Side-chain substitutions in a minibinder against an archaeal nicotinamide-nucleotide adenylyltransferase

The target was an archaeal nicotinamide-nucleotide adenylyltransferase, with the sequence: MIGVYIGRFQPFHLGHLEAVKYALSQVDFLYIIIGSAEKSHEFQNPFTIGERINMIKMSLEEEGIDCKRYMLLPLADVSSHALWTYHLDLLVKDYDVVFTNDPLTKRLFNERRIKVIEVPLKNREILSGTEIRRRMVKGEEWQSLVPKSVANYLFKIKGDERVKALYK

The starting design, an 88-residue minibinder, had the sequence: DDFWIEQYEFAIEQLDKVIELAEDVLKDDDDDDDDDLKFFSNKAFSFTIKFPQIYEHLDDDIRDKAIKIFKKKYKKLKKLIKELKRRR

All structures and binding effects described here are model predictions, and experiments might show otherwise.

The first design combined Q53->R and E56->D in the binder's second helix. Predicted binding moved sharply downward. Binder Q53 had lain against target M71 and L72 and hydrogen-bonded to the L72 backbone, whereas E56 had only grazed target C67. The variant could not be placed reliably on the target, so its contacts could not be read, nor the two effects separated. The starting design remained the template for further changes.

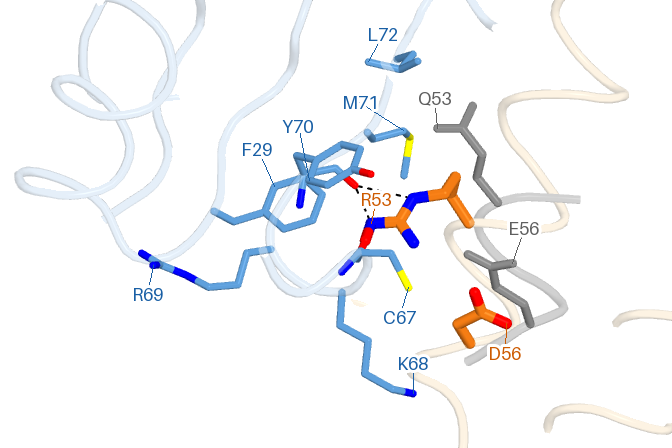
Q53->R and E56->D near target C67, M71 and L72, with old side chains in gray, new ones in orange and target residues in blue. Throughout, dashed lines are the polar contacts of just the one model drawn; only those that persist from model to model count as bonds in the text.

The next design carried K43->M, also in the second helix. According to the prediction, it bound better than the template. The lysine had made no lasting contact, but methionine rested on L90 and L91 of a target helix. Binder Q14 and F39 also reached target L90, and F39 met target H87. A nonpolar side chain probably suited these leucines better than a charged one. This design became the template.

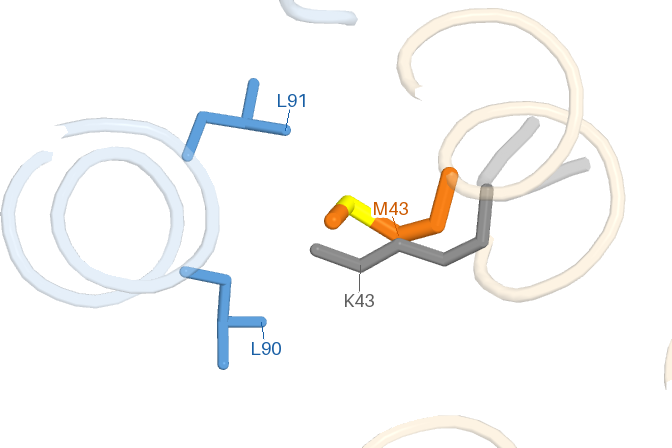
K43->M beside target L90 and L91.

Q53->S was then tried alone, and the likely result was a large loss of affinity. Serine still touched target M71, but lost both the packing against target L72 and the hydrogen bond to its backbone. Binder I54 also parted from target M71. Serine can form hydrogen bonds, but it was presumably too short to reach this strand's backbone as glutamine had. The substitution was discarded.

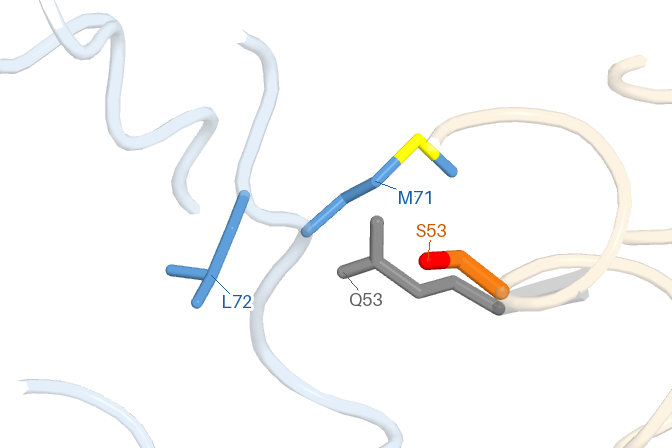
Q53->S beside target M71 and L72.

M43->V was paired with E83->K in the binder's third helix. The computed effect on binding was favorable. Valine kept the contact with target L90 and exchanged L91 for H87. Binder F10 and V18 now met target L90, while binder F39 left it and gained target Y86. Position 83 had no stable contact before or after. The compact valine may have let the helices settle together differently, although its contribution was not isolated from the charge reversal. Both substitutions entered the template.

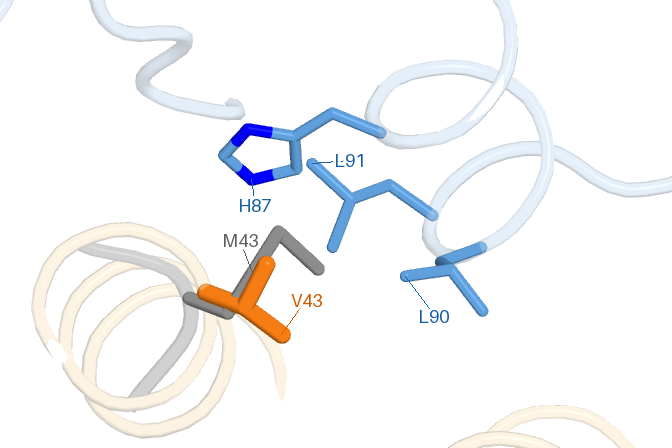
M43->V beside target H87, L90 and L91.

Q7->R was examined in the binder's first helix. Modelled binding was greatly diminished by it. Arginine preserved the hydrogen bond to target Y31 and added a salt bridge to target D94. However, binder F10 and V43 lost target L90, which binder F39 picked up, and binder S46 lost its hydrogen bond to target H87. Accommodating the longer side chain may have disturbed more than the salt bridge repaid. The template kept its glutamine.

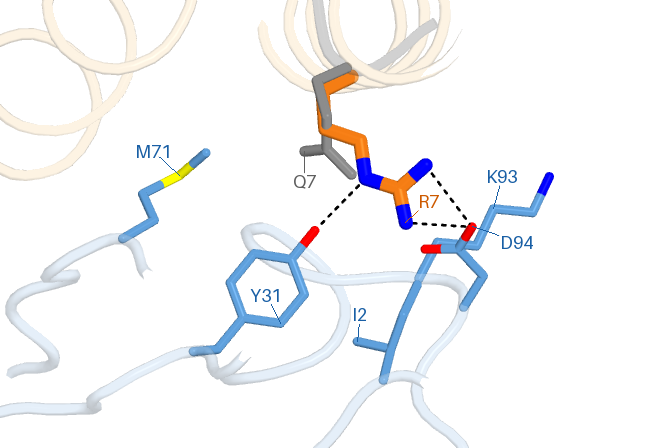
Q7->R near target Y31, K93 and D94.

The K38->H mutant, altered in the second helix, was expected to bind less avidly than the template. Lysine had had no steady partner, whereas histidine lay against target loop residue E38 and hydrogen-bonded to the backbone of target D77. Meanwhile, binder S46 lost its bond to target H87, and binder K50 no longer packed against target L91. The new contacts apparently came at the expense of more useful ones, and the substitution was not retained.

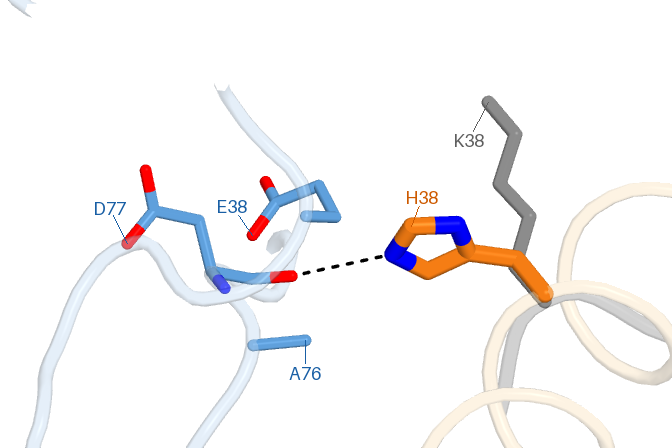
K38->H near target E38, A76 and D77.

Q7->R and K38->H were next combined, and predicted binding fell steeply. Each residue made the same contacts as it had alone, including the salt bridge to target D94. Binder F10 and V43 again gave up target L90 while binder F39 gained it, and binder W4 lost target M71. Neither substitution rescued the other, and the template stood.

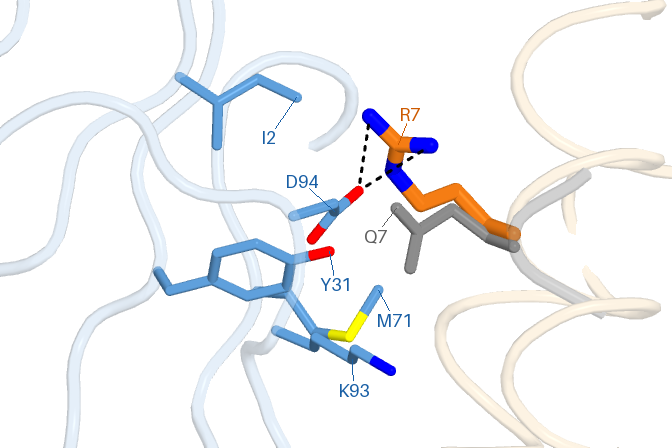
Q7->R in the double variant, near target Y31, M71 and D94.

With I49->V in the binder's second helix, the prediction showed binding about equal to the template's. Valine packed against target I53 and P74 just as isoleucine had, suggesting that the extra carbon mattered little on this nonpolar patch. With nothing gained, isoleucine was kept.

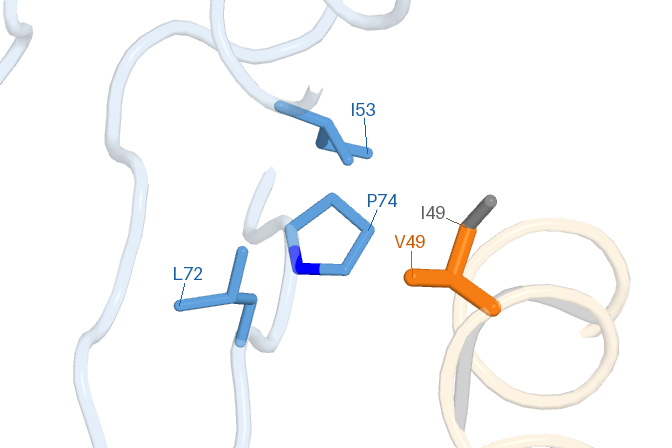
Binder I49->V beside target I53 and P74.

Another design joined E6->Y in the first helix with S46->W in the second. It probably lost a great deal of affinity. Binder E6 had only brushed target K93, and tyrosine gained a hydrogen bond to target D94. Binder S46 had hydrogen-bonded to target H87 and the P74 backbone; tryptophan packed against target P74 and L91 but made neither bond. Binder F10 also lost target L90, and binder V43 lost target H87. A bulky ring in a small polar site was a plausible cause, though neither substitution was tested alone. Both were dropped.

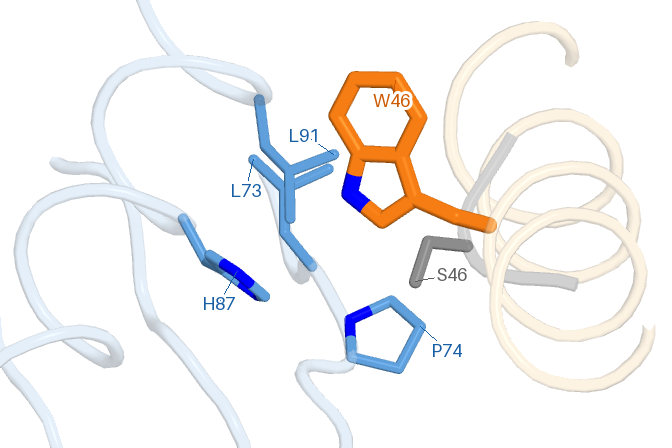
S46->W among target L73, P74, H87 and L91.

V18->I in the first helix was combined with K50->M in the second, and the modelled effect on binding was unfavorable. Isoleucine did not hold the valine's contact with target L90. Binder K50 had packed against target M71, L73 and L91 and hydrogen-bonded to the L91 backbone. Methionine, which lacks the amino group, kept only M71 and L73, and neighboring contacts with the target helix were rearranged. Either substitution could have been responsible, and neither was adopted.

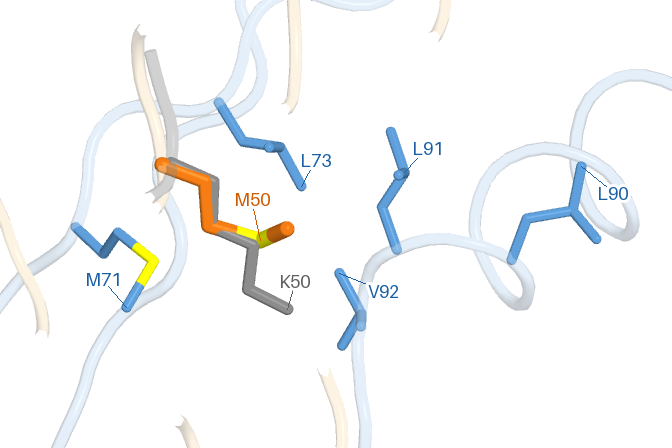
K50->M near target M71, L73 and L91.

K50->A was examined on its own. Computed binding was strongly reduced. Alanine scarcely reached target M71 and L73 and lost L91 altogether. Binder F39, V43 and S46 lost contacts with target Y86 or H87, and new ones at target L90 and L91 evidently did not compensate. Lysine seemed to serve twice, with a hydrocarbon stem for packing and a tip for hydrogen bonding. It stayed in the template.

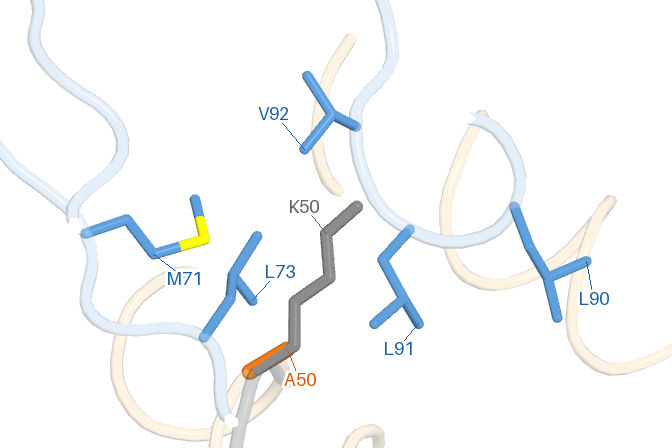
K50->A near target M71, L73 and L91.

The V43->F mutant was expected to hold the target less tightly than the template. Phenylalanine kept target H87 and L90 and added L91. Yet binder F10 and V18 lost target L90, and binder F39 returned from target Y86 to L90, undoing the arrangement that had appeared with valine. The ring was probably too bulky to allow the neighboring side chains their fit, so valine was retained.

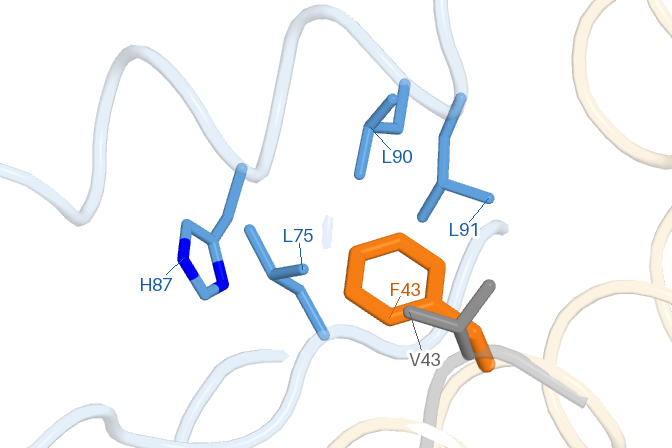
V43->F beside target H87, L90 and L91.

Q7->W and K50->F placed an aromatic ring in each of the first two helices. The predicted direction of binding was sharply downward. Tryptophan packed against target Y31, M71 and K93, and phenylalanine kept all of the lysine's packing partners. However, the hydrogen bonds to target Y31 and the L91 backbone were both gone. Nonpolar contact apparently could not replace them, although the cost of each substitution was unresolved. The template was unchanged.

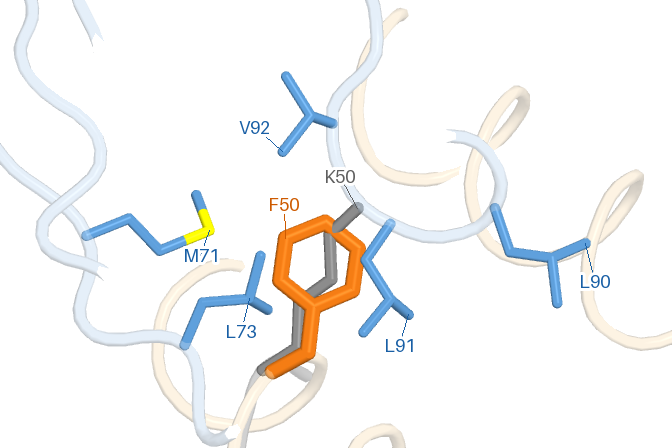
K50->F near target M71, L73 and L91.

F45->N and I54->V both reduced side-chain size in the second helix. According to the model, this variant bound worse than the template. Binder F45 had covered target I49 and P74, whereas asparagine only grazed P74. Valine at position 54 still met target M71. The contacts pointed to the loss of the nonpolar ring as the likelier cause, without proving it. The pair was set aside.

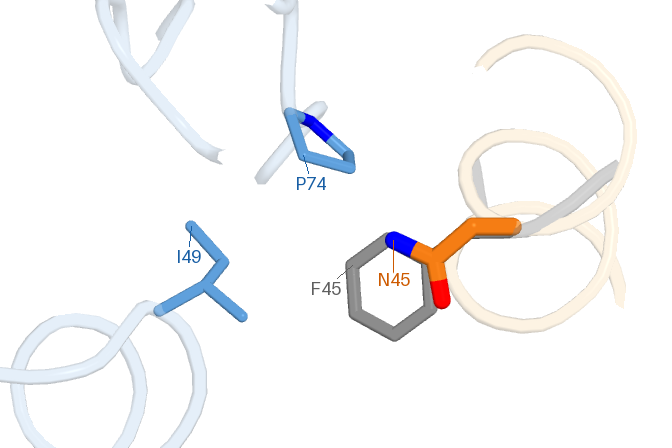
F45->N near target I49 and P74.

W4->L, near the start of the first helix, gave a probable large drop in affinity. Tryptophan had spanned target F29, K68 and M71, but leucine held none of them steadily. Farther away, binder F10 and V43 lost target L90, and binder S46 lost its bond to target H87. The broad indole ring may have anchored this end of the binder in a way that a smaller hydrophobic group could not. Tryptophan was kept.

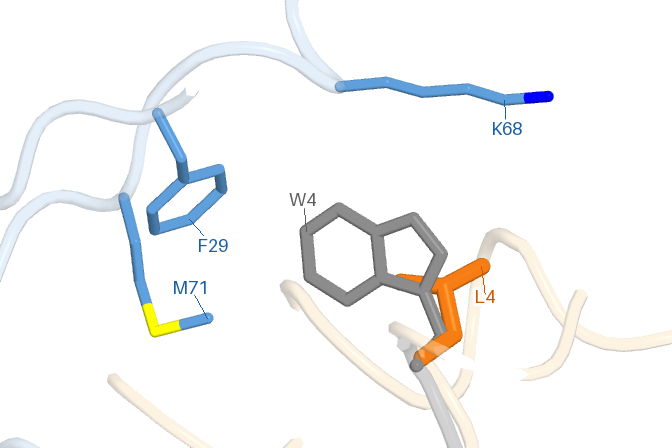
W4->L near target F29, K68 and M71.

The best design overall was therefore the fourth, which differed from the start by K43->V and E83->K. It was predicted to bind far better than the starting design, with a confidently modelled interface. Its sequence was: DDFWIEQYEFAIEQLDKVIELAEDVLKDDDDDDDDDLKFFSNVAFSFTIKFPQIYEHLDDDIRDKAIKIFKKKYKKLKKLIKKLKRRR

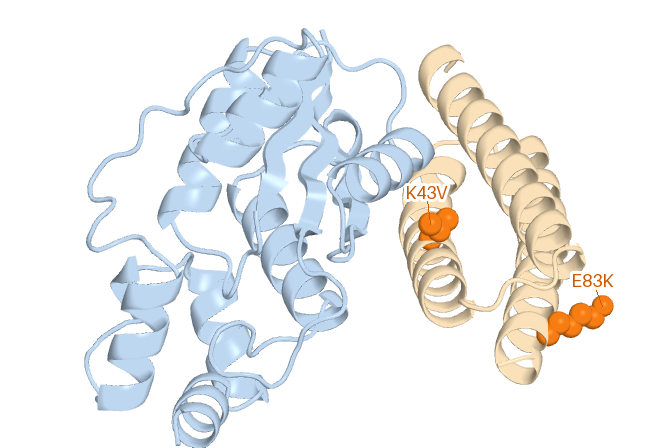
The final complex, with the target in pale blue, the binder in pale orange and the side chains that differ from the start as orange spheres.

The predictions favored an interface carried by the binder's first two helices. Its nonpolar part called for a broad ring at binder position 4 against target F29, K68 and M71, and probably another at 45 over target I49 and P74. Isoleucine or valine served at binder position 49. At 43, a compact hydrophobic residue did best, joining binder F10 and V18 around target L90.

The favored polar residues combined suitable reach with hydrogen bonding: binder Q7 to target Y31, S46 to target H87 and the P74 backbone, K50 to the target L91 backbone, and Q53 to the target L72 backbone. The predictions argued against shortening residues 4, 50 or 53, placing an aromatic ring at 43, or trading these hydrogen bonds for bulk. They also disfavored arginine at 7 and histidine at 38, whose new polar contacts came with losses along the target helix bearing H87, L90 and L91.